The target is [ribosomal protein bS18]-alanine N-acetyltransferase from a Gemmatimonadota bacterium.

Target sequence: MNDLKLGVDVVIRPMHTDDIDSVVAIELQAFTSPWKAETFLGLIGRDGAELWVIEHSRVGVIGYGVLWCLLDQGELANMAVAPEFLGQGLAVGLLNHLLEVASNRGVESIYLEVRESNERAVDLYLGFGFEEIGRRESYYDFPKEDARVMRIEL

Starting minibinder: SEKEVFKEFKELAKKAKKLVNKIAKGDKKLRDNLIYMAMKEIFYLMKDYFFGGEASEDYRKKRQ

Folding the sequences together gives this model.
């Protein structure tokens, strides 16, 4: 278990079942089609699944990421930071950690989808070295929107 | 067991990757897209097997 410290007040650590209420609260704030608690619960401890949280010493869980690895491929299935903590480099730190975790597992490529209109996330991923490799028409709902499919080679 | 089933999904992924490499014939963008599509479907099968079908909709409809 690798606890990554992003600053004096935060750590990155594995997600536990006790975190799920906090994770779902952020999920509901961040997304119009949020994952249900049972989806997070079903992934915790699953072979190849890596679920990690950002924990603030005073606030508690303020972000999370979900990576599922199979063979040499990984999927960044979900990632969020609580809105009031955006703009502080937390998403960058979490993504760095997840890429390190993937690399330690022998993952060679990671894929993700992102709303075509989410310029902040797209810029983040491009800055990490992700490249757009395709699109999925009408992939998202509420509103209906295409996804950009992005990939990084590790 | 669940570990044995997970191993079978690994073997499926390995076979899919070999097939994609033959189909793409050195076209990197085609290869990357086909691997993505194949892996996405394998992850859906894993989720359906391990969690039941309802949870796979969450996984398919990623936000952001």

Nothing here is measured in a lab: every structure and every effect is a computer model's prediction.

Q: What does Tyr36Gln/Gln64Trp do to the starting binder?

A: It is predicted to weaken binding sharply, so the start remains the incumbent. In helix 2, Tyr36 lies against the target's Tyr111, Arg136 and Val149 and hydrogen-bonds to its Glu113. Glutamine loses both Glu113 and Arg136. At the binder's tail, Trp64 keeps touching target Phe31 and adds Leu76 and Asn78. Losing the tyrosine is a plausible cost, though either edit could contribute.

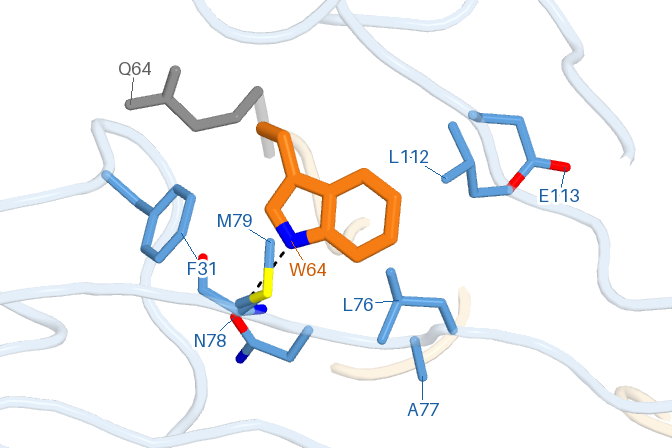
Gln64Trp near target Phe31, Leu76 and Asn78, with the old side chain gray, the new one orange and target residues blue. Throughout, dashed lines are the polar contacts of just the one model drawn; the text counts only contacts that most of the models share.

Q: How does Arg31Trp/Phe43Tyr fare?

A: This mutant is less likely to bind, by the model, and is dropped. Both edits sit in helix 2. Trp31 removes a positive charge near target Arg151 but only grazes the surface. Phe43 rests on target Trp68, Cys69, Leu70 and Glu75; tyrosine keeps most of that and hydrogen-bonds to the backbone of Trp68 and Gln73. Those bonds may not repay the cost of taking a hydroxyl out of water.

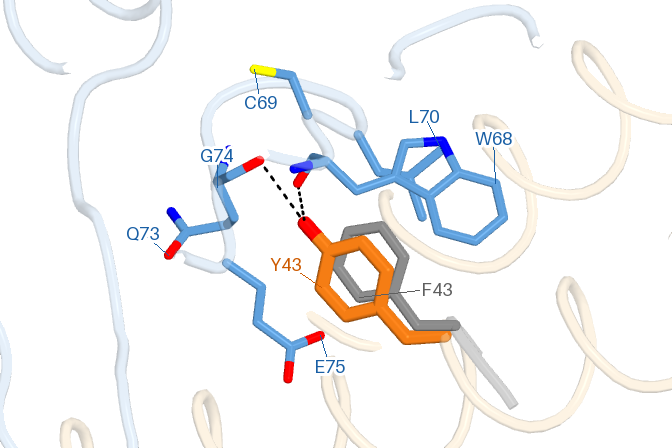
Phe43Tyr beside target Trp68, Leu70, Gln73 and Glu75.

Q: What about Lys47Leu/Arg60Ala?

A: The pair is predicted to be harmless but no help, and the incumbent stays. In helix 2, Leu47 leans on target Trp68 as lysine did. In helix 3, Ala60 loses a backbone hydrogen bond to target Tyr139, which appears dispensable.

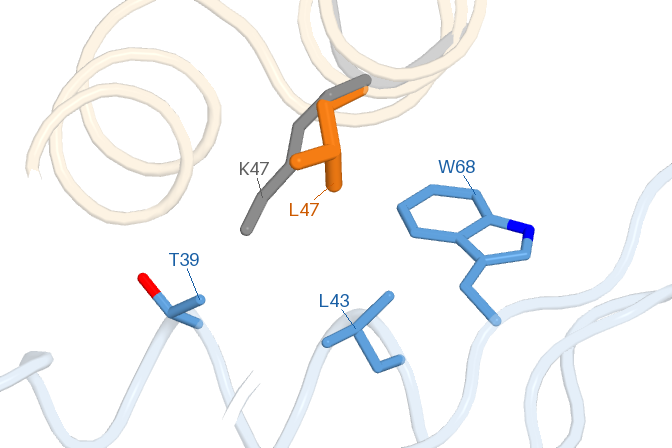
Lys47Leu with target Thr39, Leu43 and Trp68.

Q: Does Arg60Met/Lys61Gly make a difference?

A: Predicted binding is essentially unchanged, so neither edit is kept. The bond to target Tyr139 goes again, and glycine removes the tail's salt bridge to target Asp141. Binder Lys47 gains a bridge to target Glu75, which may compensate.

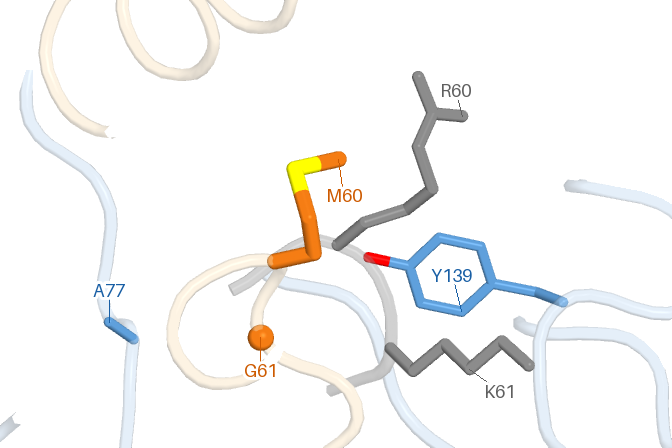
Arg60Met/Lys61Gly near target Ala77 and Tyr139, with the old binder overlaid on the new pose.

Q: What happens with Phe43Met/Tyr59Arg?

A: The edits are predicted to diminish binding and are set aside. Met43 still reaches target Trp68 and Leu70, but without a flat ring. In helix 3, Tyr59 touches target Trp35, Trp68 and Ala77 and hydrogen-bonds to Glu75, whereas arginine merely brushes target Thr39 and Leu43. Either lost aromatic could explain the drop.

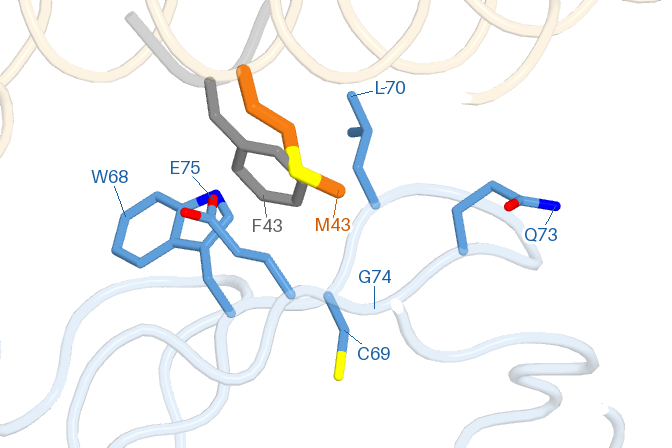
Phe43Met among target Trp68, Leu70, Gln73 and Glu75.

Q: How does Asp32Asn/Phe51Leu compare?

A: It is predicted to strengthen binding and becomes the incumbent. In helix 2, Asn32 gives up a salt bridge to target Arg151 while staying against it, and its backbone bonds to target Tyr111. Leu51 keeps phenylalanine's contacts with target Gly42 and Leu43 but lets go of Arg46. Binder Lys28 also no longer sits near target Arg151, perhaps easing repulsion, though the contacts offer no clear explanation.

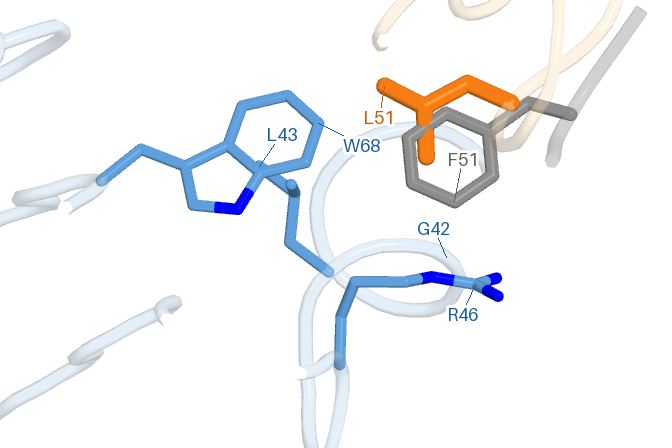
Phe51Leu next to target Gly42, Leu43 and Arg46.

Q: What does Phe43Glu/Arg63Val do to this incumbent?

A: By the model, the mutant is far less likely to bind, and it is discarded. Glu43 abandons the packing against target Trp68 and Leu70 and brings a negative charge close to target Glu75, probably a double penalty. In the tail, Val63 loses target Phe31 but retains Asn78 and a backbone bond to Tyr140.

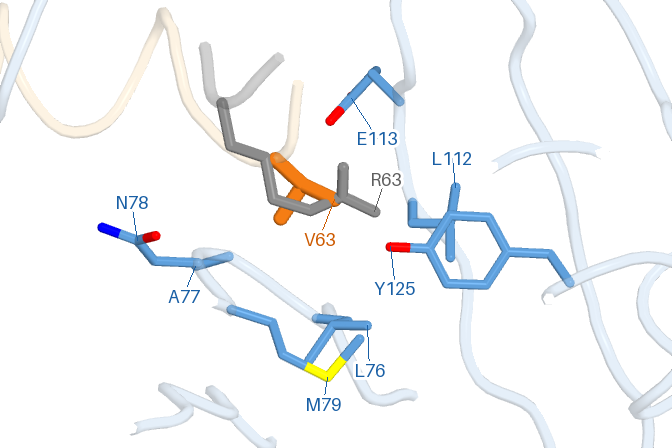
Arg63Val near target Leu76, Ala77 and Asn78.

Q: And Tyr36Asn/Arg63Lys?

A: This pair is predicted to be harmful, so the incumbent holds. Asn36 preserves a hydrogen bond to target Arg136 but loses Glu113 and Val149. Lys63 keeps arginine's partners and adds target Ala77. Suspicion therefore falls on position 36, where a small amide seems unable to cover what tyrosine does.

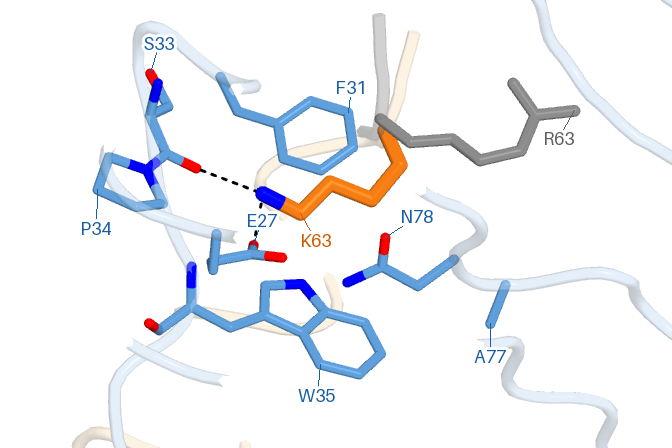
Arg63Lys with target Phe31, Ala77 and Asn78.

Q: Where does Ala13Leu/Tyr36Trp land?

A: It is predicted to weaken binding and is not carried forward. In helix 1, Leu13 adds target Gln73 to alanine's contacts with Leu70 and Leu71. Trp36 still covers target Tyr111, Arg136 and Val149, but forms neither of tyrosine's hydrogen bonds to Glu113 and Arg136. An aromatic ring alone may be insufficient here.

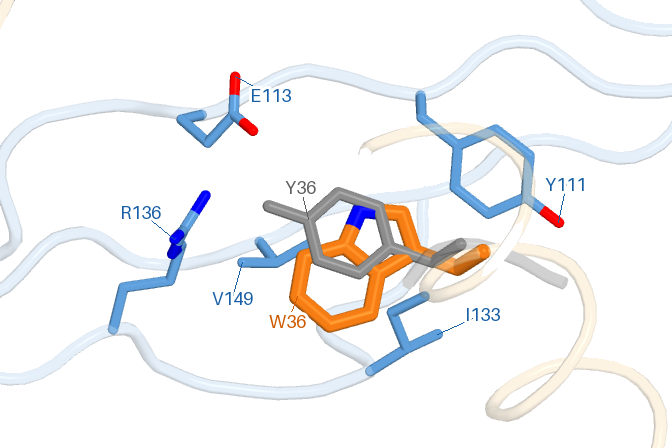
Tyr36Trp among target Tyr111, Glu113, Arg136 and Val149.

Q: What is the effect of Phe6Asn/Lys47His?

A: The model finds it about as likely to bind as the incumbent, which stays. In helix 1, Asn6 loses phenylalanine's packing against target Asp47 and Leu70. His47 swaps a salt bridge to target Glu75 for packing and a hydrogen bond with Trp68. Either Phe6 matters little or the edits offset each other.

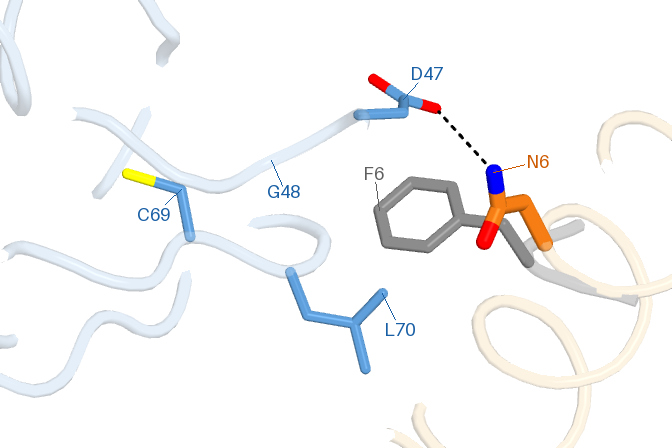
Phe6Asn beside target Asp47, Gly48 and Leu70.

Q: Does Met37Glu/Arg63Lys shift the prediction?

A: It is predicted to be neutral and is passed over. In helix 2, Met37 has no stable partner, while glutamate forms a salt bridge with target Arg136. Lys63 adds another with target Glu27 and touches Trp35. Such charge pairs may gain little over their interactions with water.

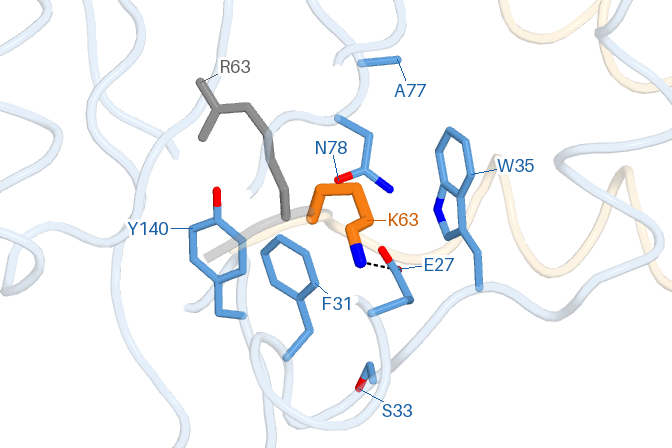
Arg63Lys near target Glu27, Phe31, Trp35 and Asn78.

Q: How about Ala13Met/Lys62Trp?

A: Predicted binding holds steady, and so does the incumbent. Met13 reaches target Gln73, as leucine did. In the tail, Trp62 exchanges lysine's contacts with target Tyr139 and Tyr140 for a hydrogen bond to Glu75. Tolerance of a larger residue at 13 hints that Trp36 was the liability in Ala13Leu/Tyr36Trp.

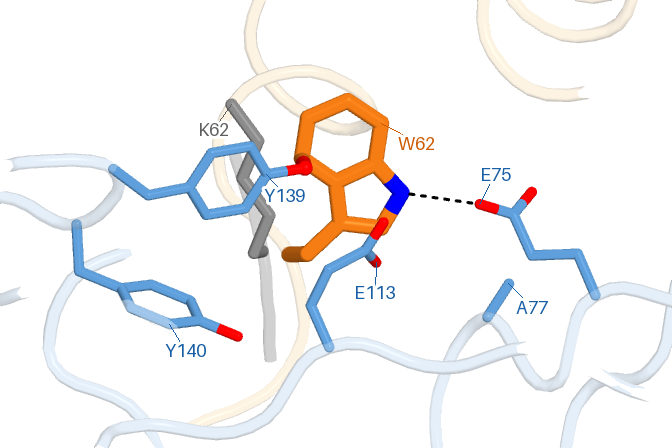
Lys62Trp with target Glu75, Tyr139 and Tyr140.

Q: What comes of Ile35Met/Phe50Tyr?

A: These helix 2 edits are predicted to boost binding, and both join the incumbent. Met35 stays on target Gln73 but leaves Tyr111. Tyr50 keeps phenylalanine's contacts with target Arg46 and Trp68 and adds Leu43. It also hydrogen-bonds to the backbone of target Asp47, while its own backbone bonds to Arg46. Anchoring a ring that already fits is a plausible source of the gain, although neither edit is tested alone.

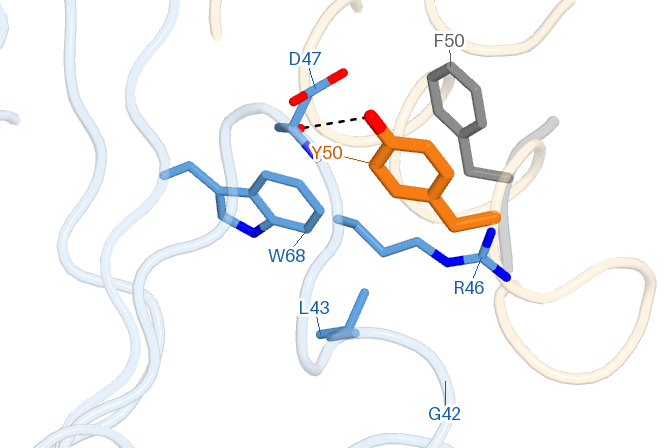
Phe50Tyr among target Leu43, Arg46, Asp47 and Trp68.

Q: How does Asn33Phe/Arg63Leu perform?

A: This mutant is neither more nor less likely to bind, by the model, and is left behind. In helix 2, Phe33 settles against target Ile133, Gly134 and Val149, a patch asparagine hardly reaches. Leu63 replaces a now loosely engaged arginine, touching target Ala77 and bonding through its backbone to Tyr140. The contacts do not explain why this extra packing earns nothing.

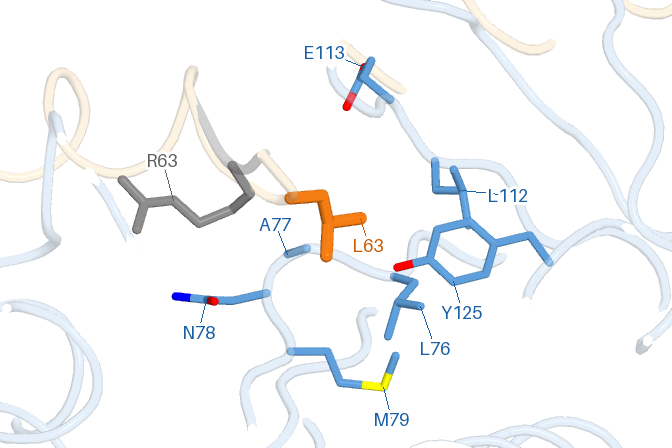
Arg63Leu beside target Leu76, Ala77 and Asn78.

Q: What does Lys47Ala/Asp58Asn bring?

A: It is predicted to be helpful and takes over as the incumbent. Ala47 still touches target Trp68 despite its size. In helix 3, Asn58 retains aspartate's contact with target Trp35 and its hydrogen bonds to Thr39 and the Lys36 backbone, then adds one to the Pro34 backbone. Unlike aspartate, asparagine can donate a hydrogen bond to a backbone carbonyl, which may suit this loop. Trimming Lys47 could also contribute.

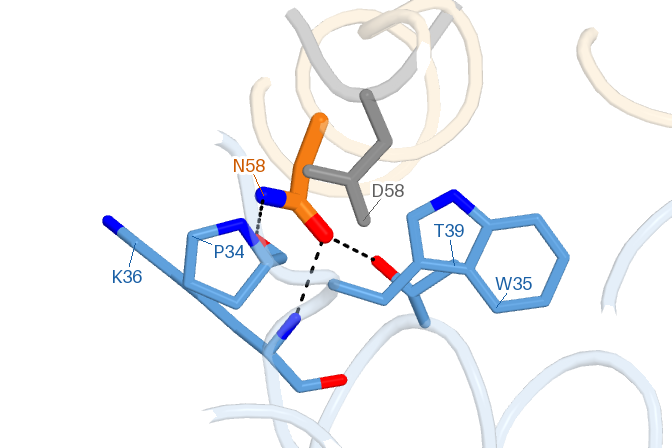
Asp58Asn with target Pro34, Trp35, Lys36 and Thr39.

Q: What happens with Phe9Asp/Phe43Ala?

A: It is predicted to diminish binding greatly, and the incumbent stands. In helix 1, Asp9 still meets target Leu70, but sets a charge against a greasy side chain. Ala43 scarcely reaches the surface that phenylalanine covers, formed by target Trp68, Leu70, Gly74 and Glu75. Both edits probably undermine the same hydrophobic patch.

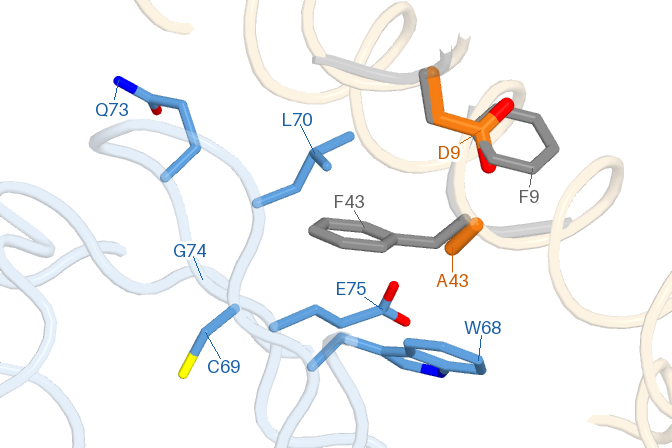
Phe9Asp/Phe43Ala near target Trp68, Leu70, Gly74 and Glu75.

The best design overall carries Asp32Asn/Ile35Met/Lys47Ala/Phe50Tyr/Phe51Leu/Asp58Asn. By the model, it is far more likely to bind than the start, and its interface is predicted with confidence.

Final sequence: SEKEVFKEFKELAKKAKKLVNKIAKGDKKLRNNLMYMAMKEIFYLMADYYLGGEASENYRKKRQ

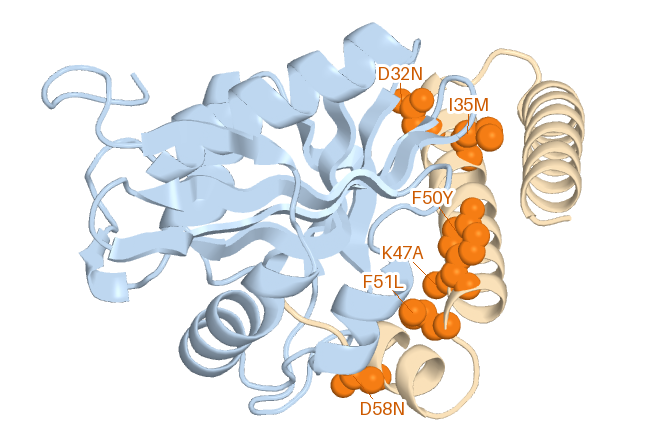
The final complex, with the target pale blue, the binder pale orange and side chains that differ from the start as orange spheres.

Because the edits come in pairs, lessons about single positions are inferences. The predictions most consistently favor two aromatic anchors in the binder's helix 2: phenylalanine at 43, against target Trp68 and Leu70, and tyrosine at 36, lying on target Tyr111 and Val149 while hydrogen-bonding to Glu113 and Arg136. Every mutant replacing either fares worse. With less certainty, they favor keeping binder Phe9 by target Leu70 and binder Tyr59 by target Trp35 and Trp68.

Around those anchors, the predictions favor neutral side chains that hydrogen-bond to the backbone of the target's loops, as binder Tyr50 and Asn58 do, alongside Asn32, Met35, Ala47 and Leu51. Extra packing at binder position 33, a salt bridge at 37 and edits at 60 through 63 bring no predicted gain. The changes to avoid are shrinking either anchor, swapping it even for another aromatic, and putting a negative charge against the target's Trp68 and Leu70 patch, especially beside its Glu75.